Biochemist: What surface does this nanobody cover on its target, the methicillin resistance regulatory protein MecI from Bacteroidota?

Structural biologist: A patch of strands, loops and helices that mixes hydrophobic side chains with polar and charged ones. The structures and outcomes we discuss are all computed, so better and worse refer to predicted interfaces, not measured affinities.

Biochemist: The target sequence is: MYLCAINISCMEKLTAKEEEVLGLFWKKGPLYVREIVELYEDPKPHFNTISTIVRALEEKGYVGHTPKGKSYQYYAIVAEEDMGKKSLSSIVGRYFKNSYLRVVSSLVEDGNIPVEDLRKLLDEVEKSHNNKTD

The starting nanobody is: EVQLLESGGGEVQPGGSLRLSCAASGFTSSMHSDSWYRQAPGKQREWVSVISSSGRLQYAESVKGRFTISRDNAKNTLYLQMSSLRAEDTAVYYCARTDLYWGGGDRLSWGQGTLVTVKP

A model of the two together, with the target as the first chain:
């Protein structure tokens, strides 16, 4: 329900079904639509239902395809880790005034993160951050 | 506003190599996947490779082992190193960026394309 500005495409959010199907690509790697159908428990969804969802994901830039004979093989463009970070950022923005430190502070106050573990995490992050800046 | 600009296309003999670049400007999201696509004459655009926001790489089977995607975040530039080129690699190559926004409004942006021709 995000309102559009002029000249900007809006409401490109994923539906629950689209998120579900995207997750199958993360779990299984590249898939044909028929293979996606077969991953579901009985009763299986109709081929055209899955095909429509996959094409919507592609139009939104979340999956791509490669022709394979007369069929298309699809794969995820957006990584699961990145979707996880996006979701966390949404929660932080909505409920923690856009402050990740408020989230950490809350978890420490509740006893969910011992202070010593936080120190260890900081050391790990600093090592990773140095490698990332090369 | 936002721009993706490809360069580095040209003519090359079979077995040759080319390096494509894609300069990004005007983007404000720090979370994005960057991709290469290609479109041969008379065919649909197809995905070639992606590098995720976290740096994970994936390749279409047809280019695996021959193409390498990379990104220089300091220069905001995406690369595709192509080697062992074949006639079937002849296409217009496009870069694309999928931006993720925590408030919604994810966006897919496309470059203008650069032509790669593999001629014996």
């Amino acid at each position: 329900m995000y309102l559009c500005a002029i000249n900007i495409s809006c409401m490109e959010k994923l539906t629950a079904k689209e998120e579900e199907v995207l997750g199958l690509f993360w779990k299984k790697g590249p898939l044909y639509v028929r293979e996606i159908v077969e991953l579901y428990e009985d009763p299986k969804p109709h081929f055209n239902t899955i095909s429509t969802i996959v094409r919507a994901l592609e139009e939104k830039g979340y999956v791509g395809h490669t022709p394979k004979g007369k069929s298309y093989q699809y794969y995820a463009i957006v990584a699961e880790e990145d979707m996880g970070k996006k979701s966390l950022s949404s929660i932080v923005g909505r409920y923690f005034k856009n402050s990740y430190l408020r989230v950490v502070s809350s978890l420490v106050e509740d006893g969910n993160i011992p202070v010593e573990d936080l120190r260890k995490l900081l050391d790990e992050v600093e090592k990773s951050h140095n490698n990332k800046t090369d | 506003e936002v721009q993706l600009l490809e360069s580095g296309g040209g003519e090359v003999q079979p077995g040759g190599s080319l390096r494509l670049s894609c300069a990004a400007s005007g983007f404000t999201s720090s979370m994005h996947s960057d991709s290469w696509y290609r479109q041969a004459p008379g065919k649909q655009r197809e995905w070639v490779s992606v590098i995720s926001s976290s740096g994970r790489l994936q390749y279409a089977e047809s280019v695996k082992g021959r193409f390498t995607i990379s990104r220089d975040n300091a220069k905001n530039t995406l690369y595709l190193q192509m080697s062992s080129l074949r006639a079937e690699d002849t296409a217009v190559y496009y870069c694309a960026r999928t931006d993720l926004y925590w408030g919604g409004g994810d966006r897919l942006s496309w470059g203008q394309g650069t032509l790669v021709t593999v001629k014996p």

Each round mutates the incumbent, the best binder so far. What comes of Val50 to Phe in CDR2 with Trp102 to Tyr in CDR3?

Structural biologist: The pair ranks worse. Neither the start nor this variant is placed reliably on the target, so contacts cannot explain why.

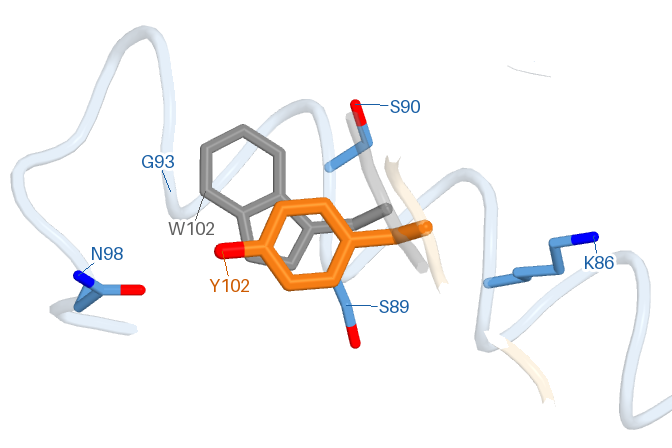
Binder Trp102 to Tyr, with the old side chain gray, the new one orange and target residues, including Lys86, Ser89 and Ser90, blue. Dashes in these pictures mark polar contacts in a single prediction; the discussion ignores those that don't recur across predictions.

Biochemist: And Leu108 to Thr, in CDR3?

Structural biologist: That is computed to be unfavorable. A hydrophobic side chain becomes smaller and more polar, but its partners are uncertain.

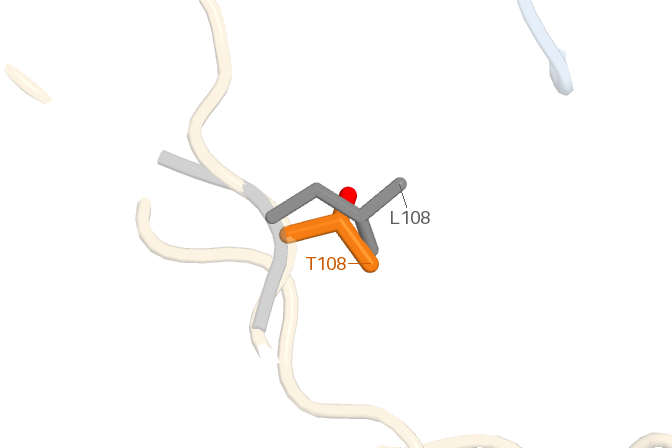
Binder Leu108 to Thr, with no target residue close enough to draw.

Biochemist: What about Ser33 to His in CDR1 with Tyr101 to Arg in CDR3?

Structural biologist: The modelled interface deteriorates. One mutation adds bulk and the other positive charge, and with no dependable pose I cannot tell which matters.

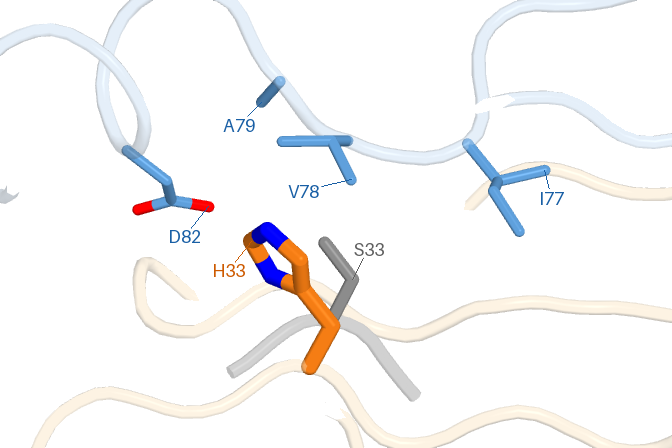
Binder Ser33 to His, with target Ile77, Val78, Ala79 and Asp82.

Biochemist: Ser53 to Ile in CDR2, together with Trp102 to Tyr?

Structural biologist: It ranks worse, and the placement stays unresolved. Tyr102 appears in two losing pairs, but is not tested alone.

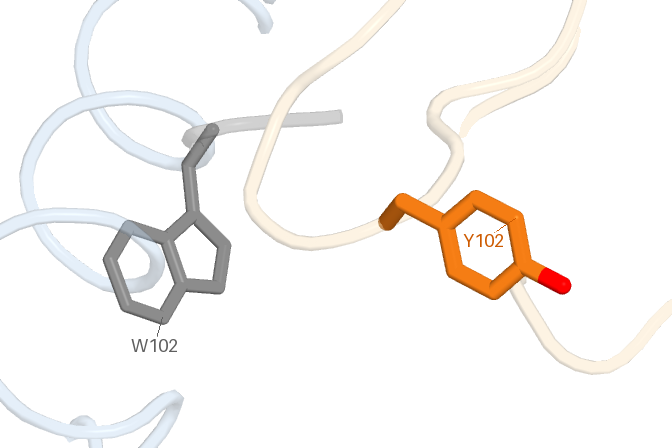
Binder Trp102 to Tyr, with no target residue within drawing distance.

Biochemist: How does Ser54 to Thr, in CDR2, fare?

Structural biologist: Worse than the incumbent in the ranking. Threonine keeps the hydroxyl and adds a methyl group, but no trustworthy contact accounts for the cost.

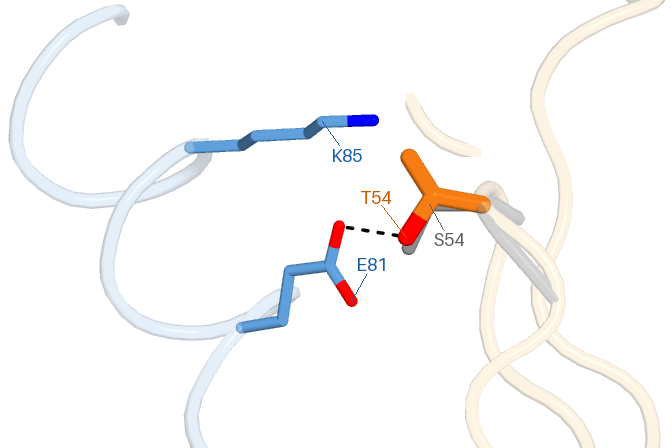
Binder Ser54 to Thr, with target Glu81 and Lys85.

Biochemist: And Trp102 to Asp by itself?

Structural biologist: The ranking is essentially unchanged, so the start stays. The pose is still uncertain, but tolerating a small acid suggests that the large aromatic ring contributes little here.

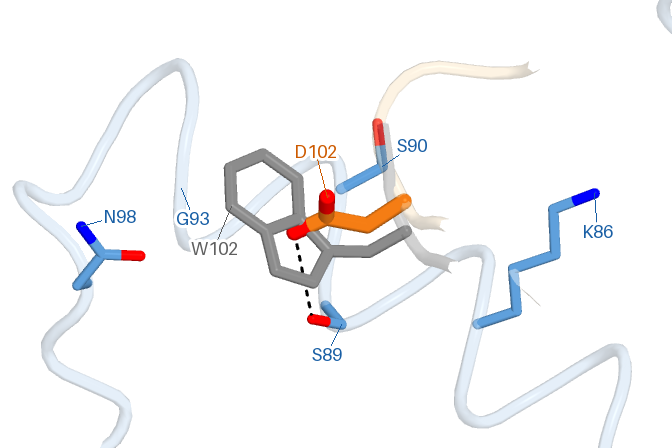
Binder Trp102 to Asp, with target residues including Lys86, Ser89 and Ser90.

Biochemist: What happens with Ser52 to Thr in CDR2 and Leu108 to Gly?

Structural biologist: Together they are computed to be unfavorable. Glycine removes a side chain and loosens the backbone, though there is no settled interface in which to trace that.

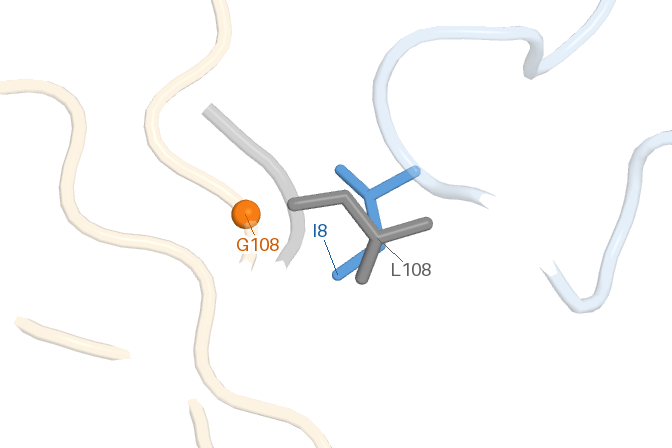
Binder Leu108 to Gly, with target Ile8.

Biochemist: Thr98 to Val and Leu100 to Met, both in CDR3?

Structural biologist: This variant ranks worse. It trades a hydroxyl for a methyl and a branched chain for a flexible one, again without reliable contacts to interpret.

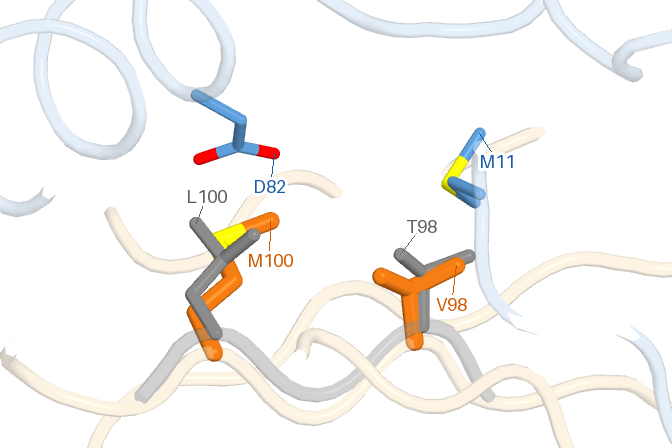
Binder Thr98 to Val and Leu100 to Met, with target Met11 and Asp82.

Biochemist: How about Ser52 to Leu with Trp102 to Thr?

Structural biologist: The modelled interface deteriorates. One side chain grows as the other shrinks, and the uncertain placement leaves the cause open.

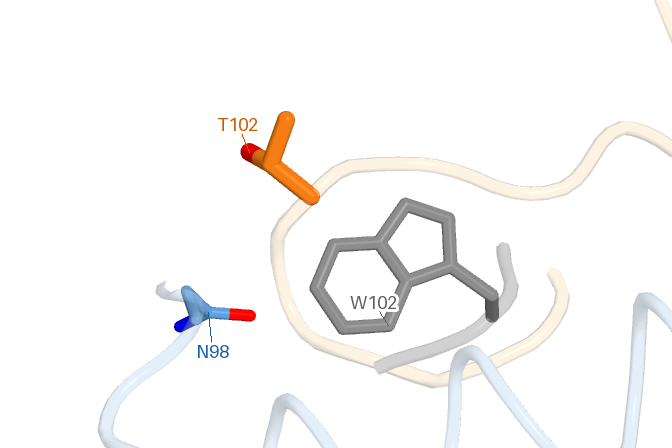
Binder Trp102 to Thr, with target Asn98.

Biochemist: And Leu100 to Lys with Leu108 to Trp?

Structural biologist: That pair is computed to be unfavorable, leaving the start as incumbent. CDR3 gains a charge and a large ring, but where they sit against the target is unclear.

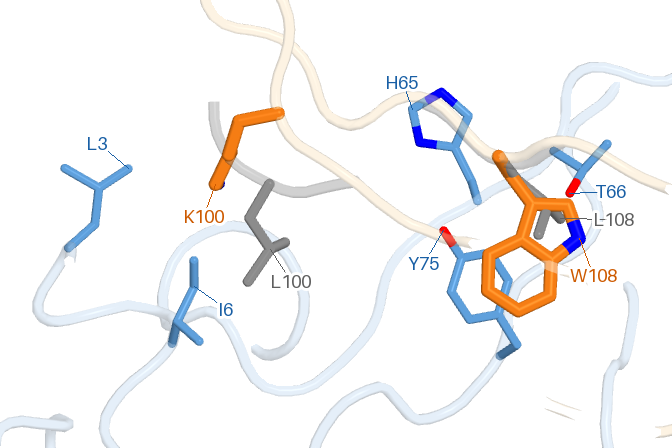
Binder Leu100 to Lys and Leu108 to Trp, with target Leu3, Ile6, His65, Thr66 and Tyr75.

Biochemist: What does Met31 to Leu do, in CDR1?

Structural biologist: The modelled interface improves, and this becomes the incumbent. Met31 has no dependable contacts, whereas Leu31 rests against the target's helical Asp82, Lys85 and Lys86. Those residues are charged, but lysine has a long hydrocarbon stem that can support a hydrophobic neighbor. I infer that leucine, being branched and less flexible than methionine, settles there more readily. As the only mutation in this round, it takes the credit.

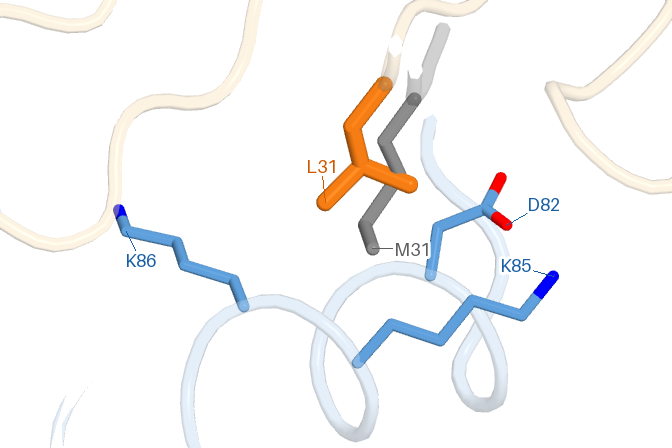
Binder Met31 to Leu, with target Asp82, Lys85 and Lys86.

Biochemist: On that background, what about Trp102 to Asp with Leu108 to Gln?

Structural biologist: It ranks far worse and is dropped. In the incumbent, Trp102 lies against target Ser89 and Ser90. Binder Leu108 touches target Met11, Lys60 and Gly61, while its backbone hydrogen-bonds to that of target Ser9. The variant loses any reliable pose. The earlier neutral result for Asp102 casts suspicion on Gln108, but that result comes from a different background, and losing both hydrophobic side chains together may be the problem.

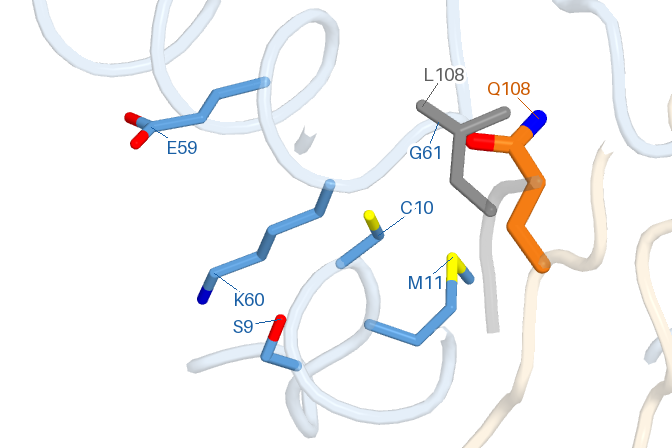
Binder Leu108 to Gln, with target residues including Ser9, Met11, Lys60 and Gly61.

Biochemist: And Leu100 to Asp alone?

Structural biologist: The modelled interface deteriorates sharply, so the leucine stays. It nestles among target Tyr62, Val78, Asp82, Met83 and Lys86, and with aspartate the binder is no longer placed with confidence. Burying a carboxylate in a partly hydrophobic site, beside the target's own Asp82, probably brings both a desolvation cost and repulsion. The losing pairs with Met100 and Lys100 fit a preference for leucine without proving it.

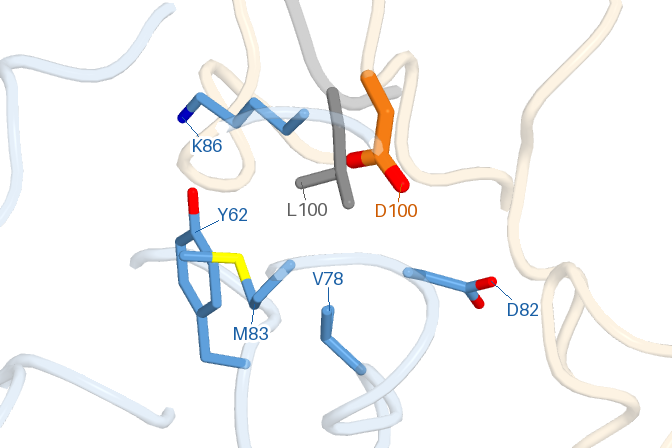
Binder Leu100 to Asp, with target Tyr62, Val78, Asp82, Met83 and Lys86.

Biochemist: What comes of Thr98 to Arg with Trp102 to Asp?

Structural biologist: This ranks far better, and both mutations join Leu31 in the incumbent. Thr98 hydrogen-bonds to the backbone of target Gly61 and touches Val78. Arg98 bonds to the backbones of target Lys60 and Gly61, and also bonds to and lies against Tyr62. Its reach and multiple donors plausibly suit those backbone carbonyls. Asp102 only grazes target Ser89, giving up the tryptophan's packing.

The binder also shifts. Its Ser53 gains hydrogen bonds to target Asp82 and Lys85, and its Gln58 meets target Ile77. Meanwhile its Val2 leaves target Ile8, and its Leu31 parts from target Asp82 and Lys86. With two mutations and a changed pose, I cannot credit the arginine alone.

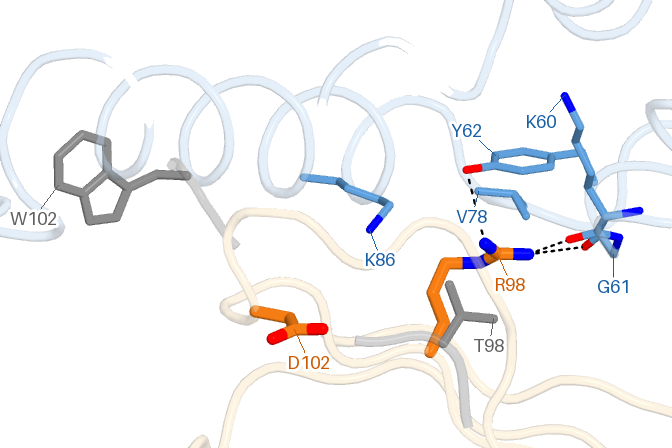
Binder Thr98 to Arg and Trp102 to Asp, with target Lys60, Gly61, Tyr62, Val78 and Lys86.

Biochemist: How do Arg98 to Leu and Leu108 to Glu compare with that?

Structural biologist: They are computed to be favorable, and both are carried forward. Leu98 gives up the arginine's hydrogen bonds but sits against target Gly61 and Tyr62, so those bonds appear dispensable. Leu108 only brushes target Lys60 and Gly61 in the previous pose, whereas Glu108 contacts target Met11 and pairs backbone to backbone with Ser9.

The pose shifts again, restoring the lost contacts of binder Val2 and Leu31 and surrendering those just gained by Ser53 and Gln58. Leu108 makes the same backbone bond in an earlier incumbent, so the gain may reflect how the whole loop sits more than the glutamate's charge.

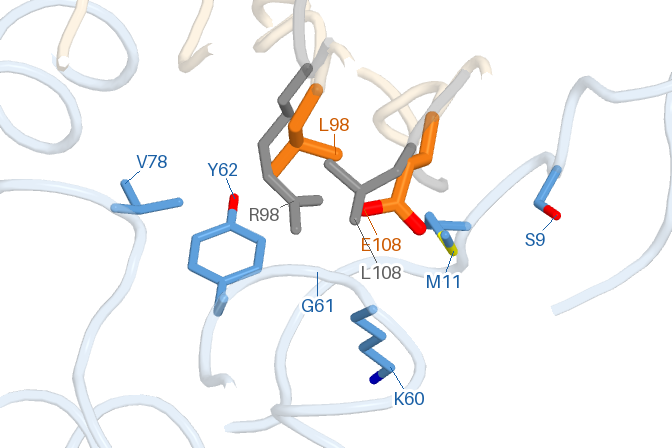
Binder Arg98 to Leu and Leu108 to Glu, with target residues including Ser9, Met11, Gly61 and Tyr62.

Biochemist: And Leu98 to Phe with Gly104 to Arg, also in CDR3?

Structural biologist: The pair is computed to be strongly unfavorable, and the incumbent holds. Leu98 fits against target Gly61 and Tyr62, while binder Gly104 has no consistent partner. The variant has no dependable placement. A rigid ring may fit poorly where leucine and flexible arginine are accepted, or the loop may need glycine's freedom to turn.

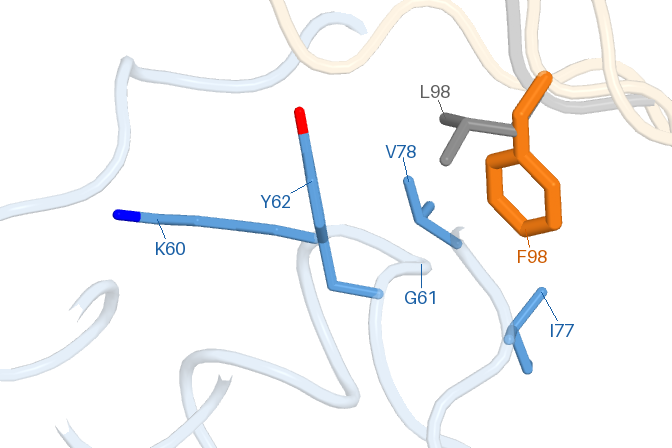
Binder Leu98 to Phe, with target Lys60, Gly61, Tyr62, Ile77 and Val78.

Biochemist: What about Leu31 to Phe, with Arg107 to Asp in CDR3?

Structural biologist: It ranks far worse and is not kept. The incumbent sets Leu31 against target Asp82, Lys85 and Lys86, and Arg107 against target Cys10, whereas the variant's pose is uncertain. Phenylalanine may be too bulky for the helix surface, but shortening residue 107 and reversing its charge could matter as much.

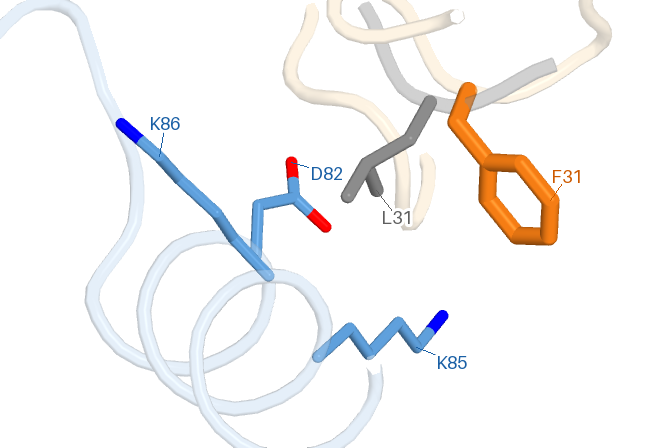
Binder Leu31 to Phe, with target Asp82, Lys85 and Lys86.

Biochemist: And Ser53 to Gln, with Gly105 to Asp in CDR3?

Structural biologist: The modelled interface deteriorates greatly, so neither is adopted. Ser53 uses its backbone to hydrogen-bond to target Asp82, and binder Gly105 just skims target Met11. After mutation, no contacts can be trusted. Larger side chains might crowd the interface or reshape either loop, but the round cannot separate these possibilities.

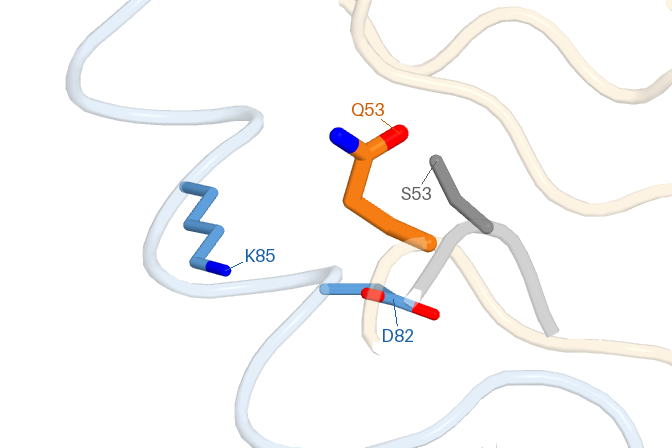
Binder Ser53 to Gln, with target Asp82 and Lys85.

Biochemist: Which design ranks best overall?

Structural biologist: The one carrying Met31 to Leu, Thr98 to Leu, Trp102 to Asp and Leu108 to Glu. It ranks far better than the start, and its predicted interface is confident.

Its sequence is: EVQLLESGGGEVQPGGSLRLSCAASGFTSSLHSDSWYRQAPGKQREWVSVISSSGRLQYAESVKGRFTISRDNAKNTLYLQMSSLRAEDTAVYYCARLDLYDGGGDRESWGQGTLVTVKP

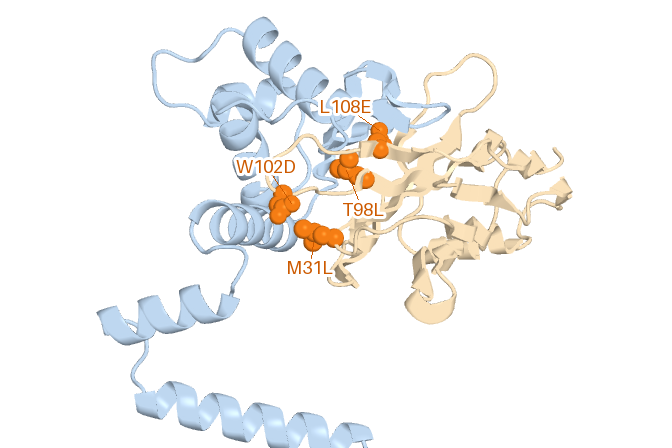
The whole final complex, with the target pale blue, the binder pale orange and side chains that differ from the start as orange spheres.

Biochemist: So what does this target want from a binder?

Structural biologist: The predictions favor leucine at three binder positions: 31 against the target's Asp82, Lys85 and Lys86, 98 against its Gly61 and Tyr62, and 100 against its Val78 and Asp82. Single mutations support 31 and 100, while 98 also accommodates arginine.

They also favor backbone pairing, with binder Asp106, Glu108 and Trp110 bonding to target Met11, Ser9 and Asn7, respectively. Asp106 adds a salt bridge to target Lys86 and a hydrogen bond to Tyr62. The framework contributes too, with Trp47 against target Gly64, Tyr75 and Ile77, and binder Gln44 bonding to target Tyr72, although no round tests the framework or Asp106. At binder position 102, aspartate suffices beside target Ser89 and Ser90.

The clearest thing to avoid is aspartate at 100. On the weaker evidence of paired mutations, the predictions also favor keeping phenylalanine out of 31 and 98, and retaining the binder's small Ser53, Gly104 and Gly105.